# Fitting an antibody to the small subunit of exodeoxyribonuclease 7

A lone tyrosine stands out among the leucines, alanines and acidic residues of this mostly helical site. It belongs to our target, the small subunit of exodeoxyribonuclease 7 from Eubacteriales, and offers both a flat ring and a hydroxyl for hydrogen bonding.

The target sequence: MKKEMTFEAAGTELDAILAELSDSETPLDRSLVLYARAAELIAFCNETLQKAQITIDEIDAKNAGKQE

The starting antibody Fv: VH: EVQLVESGAEVKKPGASVKVSCKASGYSSLKHLLHWVRQAPGQRLEWMGWIIPDAGLLKYSQKFQDRVTITRDTSASTAYMELSSLRSEDTAIYYCARPPSRNKKSKKKTSIRALEYWGQGTLVTVSS VL: QSALTQPASVSGSPGQSITISCTGTSSDVKSYKGFSWFQQHPGKAPKLMLYDVSKRPSGVSSRFSGSKSGNTASLTISGLQAEDEADYYCSSYLRFAIIVFGGGTKLTVL

In silico complex, binder last:
């Protein structure tokens, strides 16, 4: 059973991928696997930040409505 | 030895766009992380985003994500940064920068945090 | 969010040692993935002096040393020389290879 991805875990995994990709001797087939995984982690980061911003905006909107 | 050569200075009017190029020479591999960083006169360095040119993988600064586009031409070993809807406060020197490549056979830990190679910088002036 | 704070200026006399501080404002110490220091002379690109807190790139004098305590990184320049007069920027990596920079410190050699 896979553990749910957290923002912190995704960042740590991406940092490791970037370090491995910086090695000039990383084989092409390995690099392609790492690119695909990095794309998933970047998408997860962007989605997580977007969801957090939407939640903040909804709270702000409710607070503004109460002040009327 | 890695050398990063940027395009020449540009003068733009507000509302225009600018596209700065960064060509890696020598043994350039486009697998490696390449950052774009700018510096307004008398101001701090400011990170704009990074690209892994081989894959076109990107991460933008939240501040710039609506106006910046980072691209590459792998056949020319060149990356590009385009900034749209220019304002006077976008007057700055724009740098590309990257860490060194590391050999997997090295026992030393590779550090993507050693931002050792810098382009000469591209001055973009935005004035009416 | 995460920021790095440096003193605006510092000064010293030739032959002295000086230290420039760089303090992260985030309460999550783990968010900072190492500290780097850059030297910048007028009209030049930044030059990497230290990375990962204390490691020197090839060609950087051992007069430049670094340390960290908590969220505060320090650059120490011993045997101060006239050519050390420059702006000094700290930086750190956050998650996803995001880079933050300090506001810079002008070092004056009197």
């Amino acid at each position: 059973m896979k553990k749910e991805m957290t923002f912190e875990a995704a960042g740590t995994e991406l940092d490791a991928i970037l370090a491995e990709l910086s090695d000039s001797e990383t084989p092409l087939d390995r690099s392609l696997v790492l690119y695909a995984r990095a794309a998933e982690l970047i998408a997860f980061c962007n989605e997580t930040l977007q969801k957090a911003q939407i939640t903040i905006d909804e709270i702000d909107a409710k607070n503004a409505g109460k002040q009327e | 030895e890695v050398q990063l050569v940027e395009s020449g200075a540009e003068v733009k009017k507000p509302g225009a766009s600018v596209k700065v190029s960064c060509k890696a020479s020598g043994y350039s591999s486009l697998k490696h992380l390449l950052h774009w960083v700018r510096q307004a006169p008398g101001q701090r360095l400011e990170w704009m985003g990074w690209i892994i040119p081989d894959a076109g993988l990107l991460k933008y600064s939240q501040k710039f994500q609506d106006r910046v586009t980072i691209t590459r031409d792998t056949s020319a070993s060149t990356a590009y940064m385009e900034l749209s809807s220019l304002r006077s406060e976008d007057t700055a020197i724009y740098y590309c920068a990257r860490p060194p490549s590391r050999n997997k056979k090295s026992k030393k830990k590779t550090s993507i945090r050693a931002l050792e190679y810098w382009g000469q910088g591209t001055l973009v002036t935005v004035s009416s | 969010q995460s920021a790095l704070t440096q003193p605006a200026s510092v000064s010293g006399s030739p032959g002295q040692s000086i230290t420039i501080s760089c303090t992260g404002t985030s309460s999550d110490v783990k968010s900072y993935k190492g500290f780097s220091w850059f030297q910048q002379h007028p009209g030049k690109a930044p030059k990497l002096m230290l990375y990962d807190v204390s490691k020197r790139p090839s060609g950087v004098s051992s007069r430049f040393s670094g340390s960290k305590s908590g969220n505060t990184a320090s650059l120490t320049i011993s045997g101060l020389q006239a050519e050390d007069e420059a702006d000094y920027y700290c930086s750190s990596y956050l998650r996803f290879a995001i880079i933050v920079f300090g506001g810079g410190t002008k070092l004056t050699v009197l």

Each trial mutates the working design, the best so far, and is compared with it. All structures are computed, and every effect comes from a model's assessment of the interface, with nothing measured. Numbering runs sequentially along each chain. Antibody residues are marked heavy or light, and all others belong to the target.

## Trial 1: heavy position 57

Heavy p.Leu57Tyr is predicted to be harmful. The original leucine, in CDR-H2, rests against the target's Tyr35, Ala39 and Ile42, a hydrophobic surface well suited to it. With tyrosine, the model cannot place the antibody reliably. The longer, polar-tipped ring may fit poorly here.

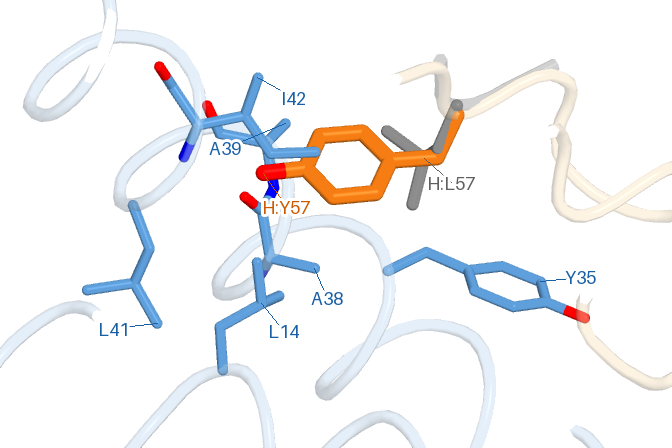
Heavy p.Leu57Tyr is overlaid on the earlier pose near Tyr35, Ala39 and Ile42, with the old side chain gray, the new one orange and target residues blue. Here and below, any dashes link polar atoms that lie close in one sampled model; the text follows the consensus of the predictions, so the two can differ.

## Trial 2: heavy 105 and light 96

Together, heavy p.Lys105Val and light p.Phe96Gly score below the working design. Heavy Lys105 has no lasting contact, whereas light Phe96, in CDR-L3, nestles among the target's Phe7, Ala10, Gly11, Leu14 and Cys45, its backbone hydrogen bonding to Asp15. The variant has no dependable pose. Losing the ring is the likelier cause, though the pairing prevents certainty.

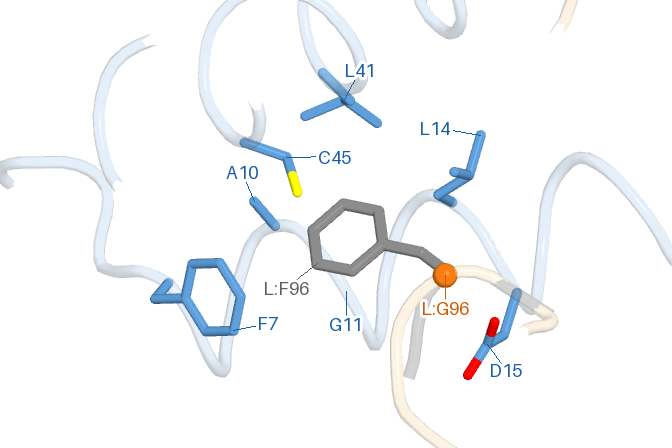
Light p.Phe96Gly is overlaid on the earlier pose beside Phe7, Leu14 and Cys45.

## Trial 3: light position 95

With light p.Arg95His, predicted affinity rises sharply. Arginine lies against the target's Glu8 and Gly11. Histidine instead touches Gly11 and Thr12 and hydrogen bonds to Asp15, while heavy Arg102 gains contact with Asp23. A compact polar ring may settle against this helix more easily than a long, flexible chain. The mutation joins the working design.

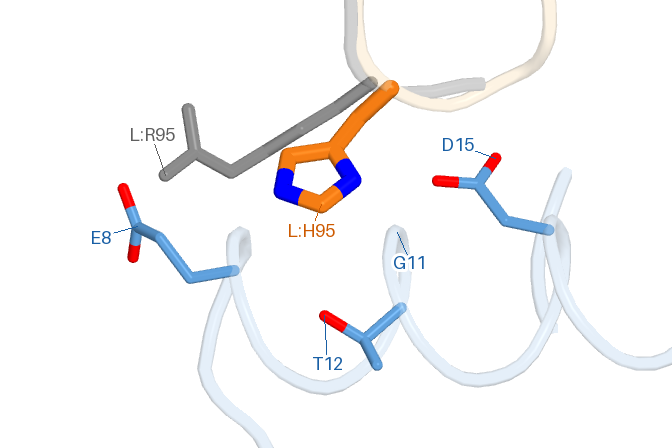
Light p.Arg95His is shown with Glu8, Gly11, Thr12 and Asp15.

## Trial 4: heavy position 55

Heavy p.Ala55Ser is predicted to be harmless, leaving the ranking about level. Both small side chains sit against the target's Tyr35. Elsewhere, heavy Lys31 gains a hydrogen bond to Ser31 and light Phe96 reaches Leu41, while heavy His32 loses its packing with Ser22. The hydroxyl seems tolerated, but alanine stays.

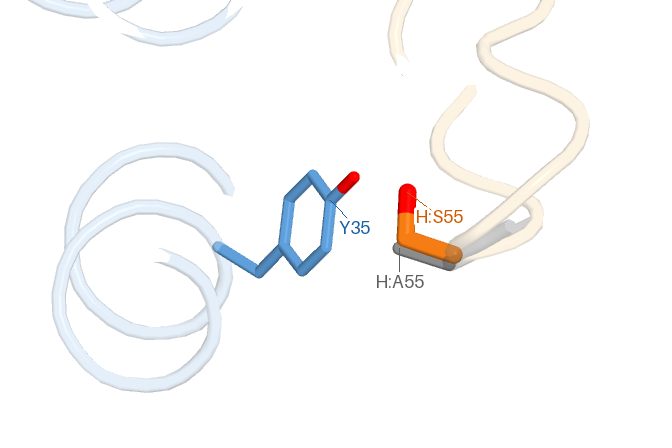
Heavy p.Ala55Ser is shown next to Tyr35.

## Trial 5: heavy position 55

Heavy p.Ala55Ile ranks worse. Isoleucine keeps alanine's contact with the target's Tyr35, and heavy Leu57 even adds Ala38, so lost contacts do not explain the drop. A bulky, branched side chain may be awkward where alanine and serine both fit.

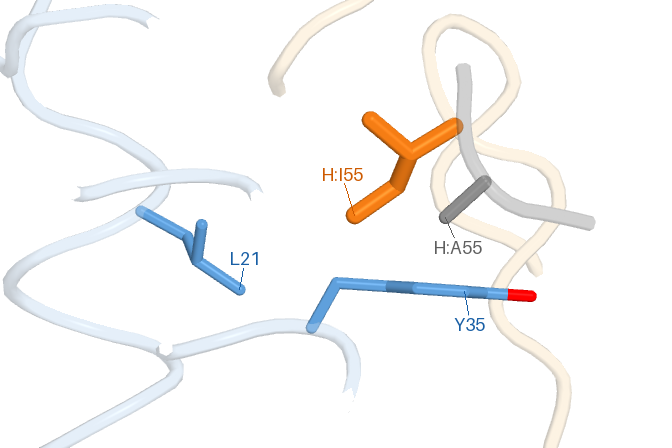
Heavy p.Ala55Ile is shown with Leu21 and Tyr35.

## Trial 6: heavy 110 and light 33

Combining heavy p.Thr110Ser with light p.Lys33Thr leaves predicted affinity essentially unchanged. The old residues only graze the target, at Ser22 and Asp15 respectively, and neither replacement holds a contact. Heavy Arg102 trades its salt bridge with Asp23 for packing and a backbone hydrogen bond with Ser22. Both mutated positions look peripheral, and neither change is kept.

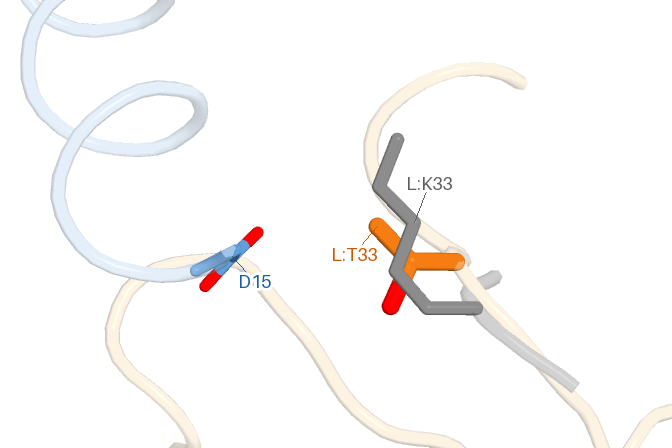
Light p.Lys33Thr is shown near Asp15.

## Trial 7: heavy 110 and light 96

The pair heavy p.Thr110Lys and light p.Phe96Lys is predicted to be very harmful. Heavy Thr110 merely brushes the target's Ser22, but light Phe96 fills the patch around Phe7, Leu14 and Cys45. No trustworthy pose emerges for the variant. Burying a charge in that greasy patch would be costly, although either lysine could contribute.

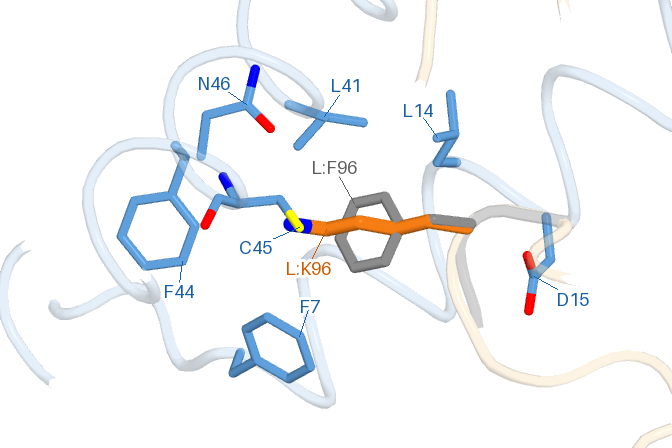
Light p.Phe96Lys is overlaid on the earlier pose near Phe7, Leu14, Leu41 and Cys45.

## Trial 8: heavy position 112

Heavy p.Ile112Phe scores above the working design. At this CDR-H3 position, isoleucine reaches only the target's Leu18, while phenylalanine spreads across Asp15, Leu18 and Ala19. Heavy Arg113 gains a salt bridge to Asp15 as light His95 and light Phe96 lose their hydrogen bonds to it, and light His95 shifts from Thr12 to Phe7. Broader coverage of the helix and the new charge pair plausibly outweigh those losses. The phenylalanine is carried forward.

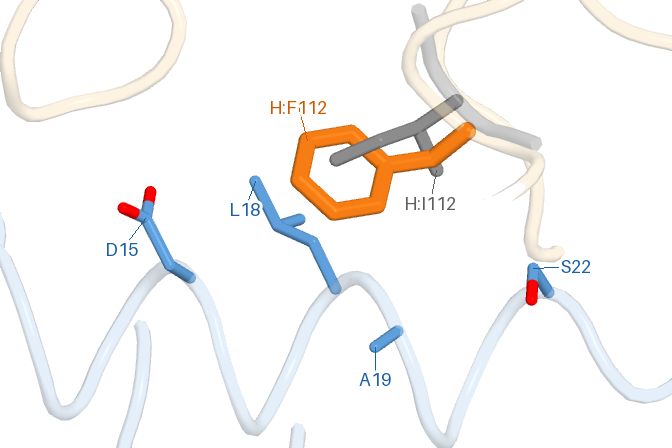
Heavy p.Ile112Phe is shown with Asp15, Leu18, Ala19 and Ser22.

## Trial 9: heavy position 104

Heavy p.Lys104His ranks about level. Lysine leans on the target's Asp23, whereas histidine only skims Ser24, where the helix gives way to a loop. The contact with Asp23 appears to be worth little, and the working design is unchanged.

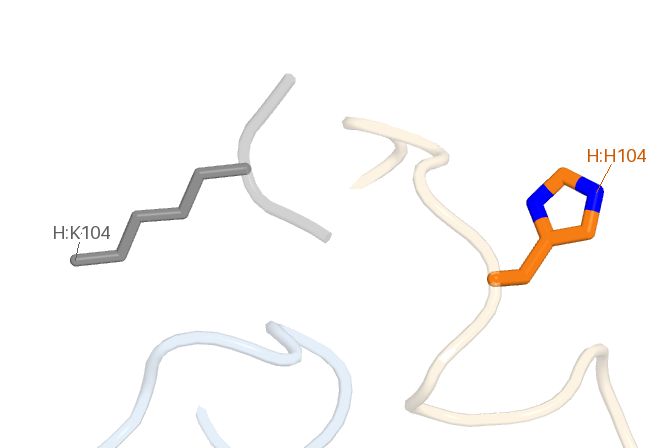
Heavy p.Lys104His is shown with the old antibody overlaid on the new pose and no target residue close enough to draw.

## Trial 10: light position 95

Predicted affinity falls with light p.His95Lys. Histidine now touches the target's Phe7, Glu8 and Gly11 and hydrogen bonds to Glu8. Lysine keeps Phe7 and forms a salt bridge with Glu8, but loses Gly11. Since arginine also trails histidine, a compact ring seems to matter more here than positive charge.

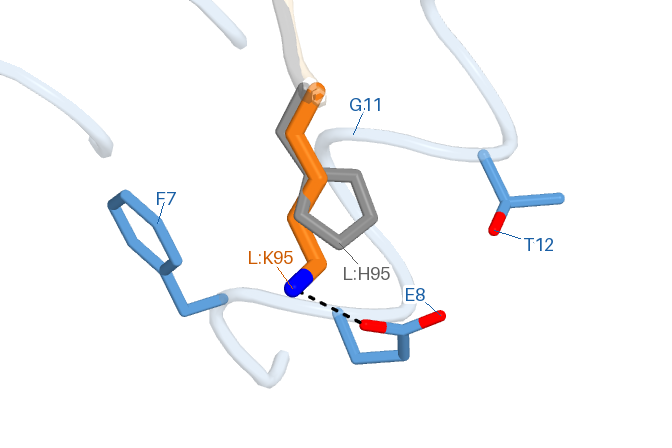
Light p.His95Lys is shown with Phe7, Glu8, Gly11 and Thr12.

## Trial 11: heavy 57 and light 96

Heavy p.Leu57Glu with light p.Phe96Val ranks far worse, and the model finds no convincing arrangement. Glutamate puts a charge where leucine meets the target's Tyr35, Ala39 and Ile42. Valine is probably too short to span phenylalanine's patch, from Phe7 across to Leu41 and Cys45. Either change could account for the result.

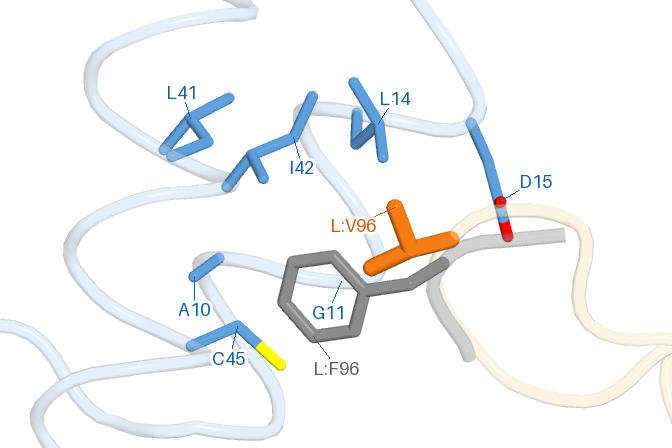
Light p.Phe96Val is overlaid on the earlier pose near Leu14, Leu41 and Cys45.

## Trial 12: heavy position 111

Heavy p.Ser111Asn is predicted to be harmless, with no real gain. Serine has only a glancing contact with the target's Ser22, and asparagine makes no stable one. Exchanging small polar residues at this edge seems to matter little, so serine remains.

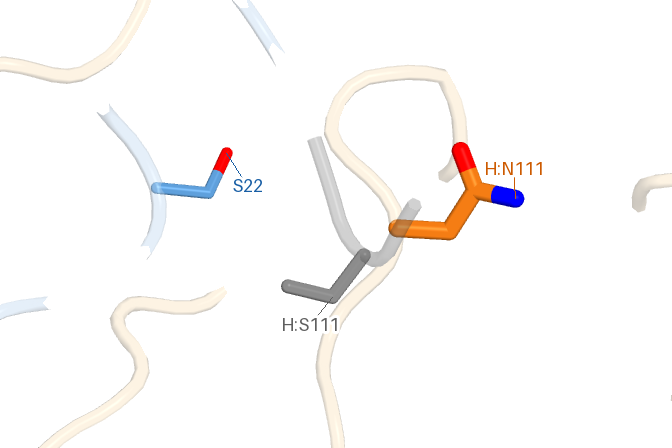
Heavy p.Ser111Asn is shown near Ser22.

## Trial 13: heavy 54 and 103

Heavy p.Asp54Glu and heavy p.Asn103Arg together are predicted to be helpful. Glutamate preserves aspartate's packing and hydrogen bond with the target's Tyr35. Asparagine just brushes Ser24 and Glu25, and arginine finds no steady partner. Heavy Ile52 now meets Tyr35, while heavy Lys31 loses its hydrogen bond to the Thr26 backbone.

The longer acid might let CDR-H2 settle around the tyrosine, or arginine might suit the acidic loop from a distance. Neither is tested alone, and both enter the working design.

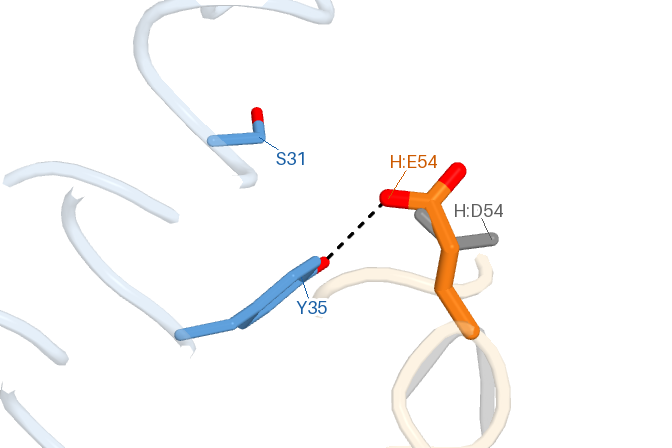
Heavy p.Asp54Glu is shown with Ser31 and Tyr35.

## Trial 14: heavy position 55

Heavy p.Ala55Phe scores below the working design. Alanine touches only the target's Tyr35, while phenylalanine adds Ser31, Leu32 and a backbone hydrogen bond to Tyr35. Other contacts also appear, but heavy Glu54 loses its hydrogen bond to Tyr35, heavy Ile52 leaves that ring, and heavy Lys31 leaves Leu21. As with isoleucine, bulk here may disturb the loop's fit.

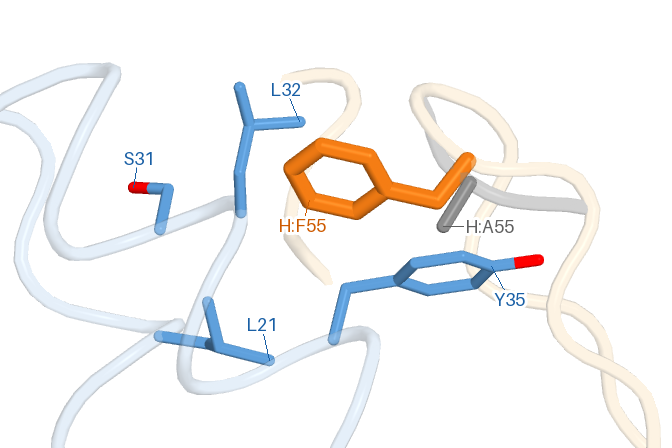
Heavy p.Ala55Phe is shown with Leu21, Ser31, Leu32 and Tyr35.

## Trial 15: heavy 31 and 55

Pairing heavy p.Lys31Arg with heavy p.Ala55Phe ranks worse than the working design. In CDR-H1, arginine keeps lysine's hydrogen bond to the target's Ser31 and adds one to the Thr26 backbone, but gives up Leu21. Phenylalanine again covers Ser31, Leu32 and Tyr35, and heavy Glu54 loses its hold on Tyr35. The phenylalanine is unfavorable by itself, so we can say only that arginine does not rescue it.

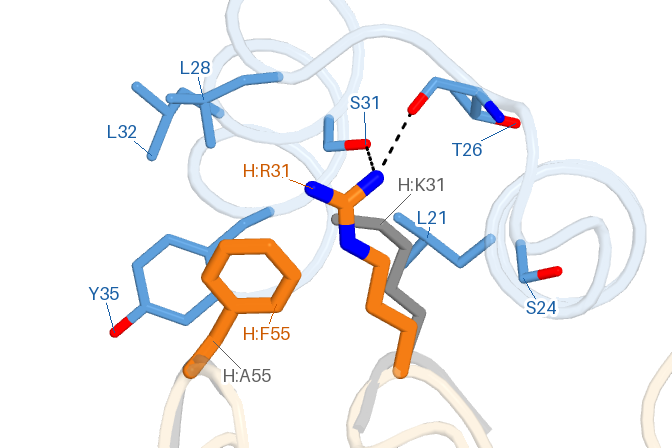
Heavy p.Lys31Arg and heavy p.Ala55Phe are shown with Leu21, Thr26, Ser31, Leu32 and Tyr35.

## Trial 16: heavy 105 and light 96

With heavy p.Lys105Arg and light p.Phe96Ile, predicted affinity falls steeply. Arginine grazes the target's Glu25, where lysine has no regular contact. Isoleucine retains Leu14 and Cys45 but loses phenylalanine's contacts with Phe7, Ala10, Gly11 and Leu41. Heavy Lys31 also slips off Leu21. The shrunken footprint suggests that hydrophobicity alone is not enough at light 96, though that mutation is not isolated.

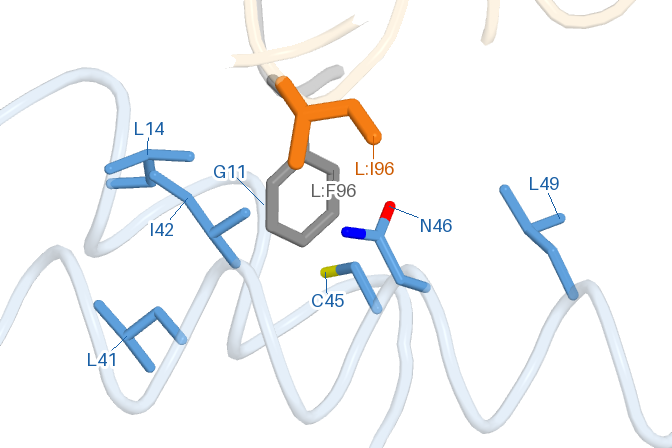
Light p.Phe96Ile is shown with Gly11, Leu14, Leu41 and Cys45.

## Trial 17: heavy position 102

Heavy p.Arg102Lys scores about the same as the working design. Arginine lies against the target's Asp23 and hydrogen bonds to its backbone, whereas lysine bonds to Ser24, backbone to backbone. This edge of the site seems to accept either arrangement, and arginine stays.

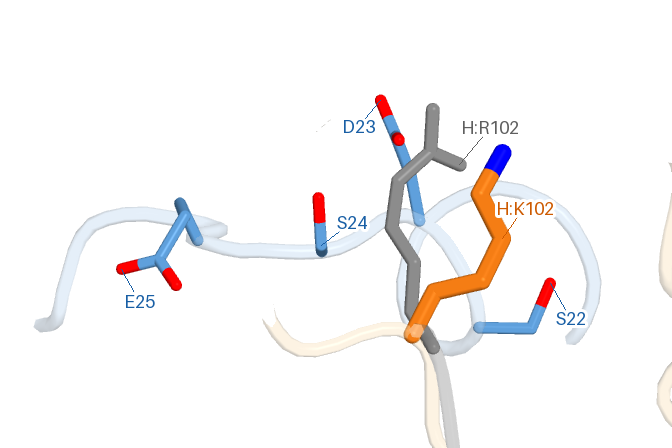
Heavy p.Arg102Lys is shown with Ser22, Asp23, Ser24 and Glu25.

## The resulting design

The best design comes from trial 13 and carries light p.Arg95His with heavy p.Asp54Glu, p.Asn103Arg and p.Ile112Phe. It ranks far better than the start and its interface is modelled with confidence, though real binding is untested.

Its sequence: VH: EVQLVESGAEVKKPGASVKVSCKASGYSSLKHLLHWVRQAPGQRLEWMGWIIPEAGLLKYSQKFQDRVTITRDTSASTAYMELSSLRSEDTAIYYCARPPSRRKKSKKKTSFRALEYWGQGTLVTVSS VL: QSALTQPASVSGSPGQSITISCTGTSSDVKSYKGFSWFQQHPGKAPKLMLYDVSKRPSGVSSRFSGSKSGNTASLTISGLQAEDEADYYCSSYLHFAIIVFGGGTKLTVL

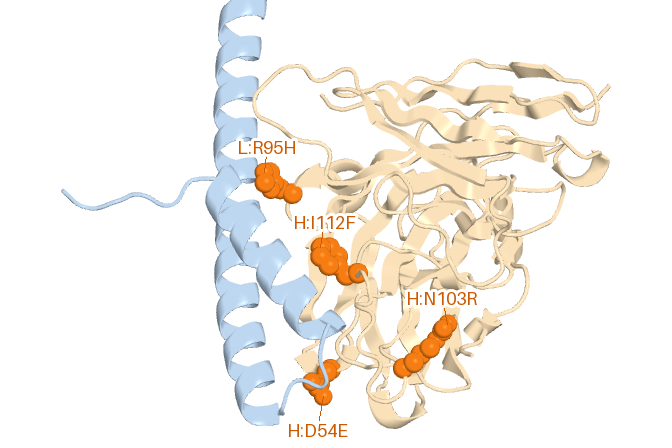
The whole final complex is shown with the target pale blue, the antibody pale orange and the side chains that differ from the start as orange spheres.

## What this target wants

The predictions favor rings along the target's first helix. Phenylalanine at light 96 covers the patch formed by Phe7, Ala10, Gly11, Leu14, Leu41 and Cys45. Every variant replacing it fares worse, although each carries a second mutation. Light 95 prefers histidine to arginine or lysine beside Phe7 and Glu8. Heavy 112 prefers phenylalanine to isoleucine over Leu18 and Ala19, with heavy Arg113 pairing with Asp15.

Around the target's Tyr35, the predictions favor a close fit: leucine at heavy 57, a small residue at heavy 55, and a hydrogen-bonding acid at heavy 54, where glutamate's gain is shared with heavy Arg103. Contacts near Ser22 through Glu25 look more forgiving.

The changes to avoid are bulk at heavy 55, tyrosine at heavy 57 and, probably, small or charged side chains in either hydrophobic patch. An extra contact or salt bridge does not by itself raise predicted affinity.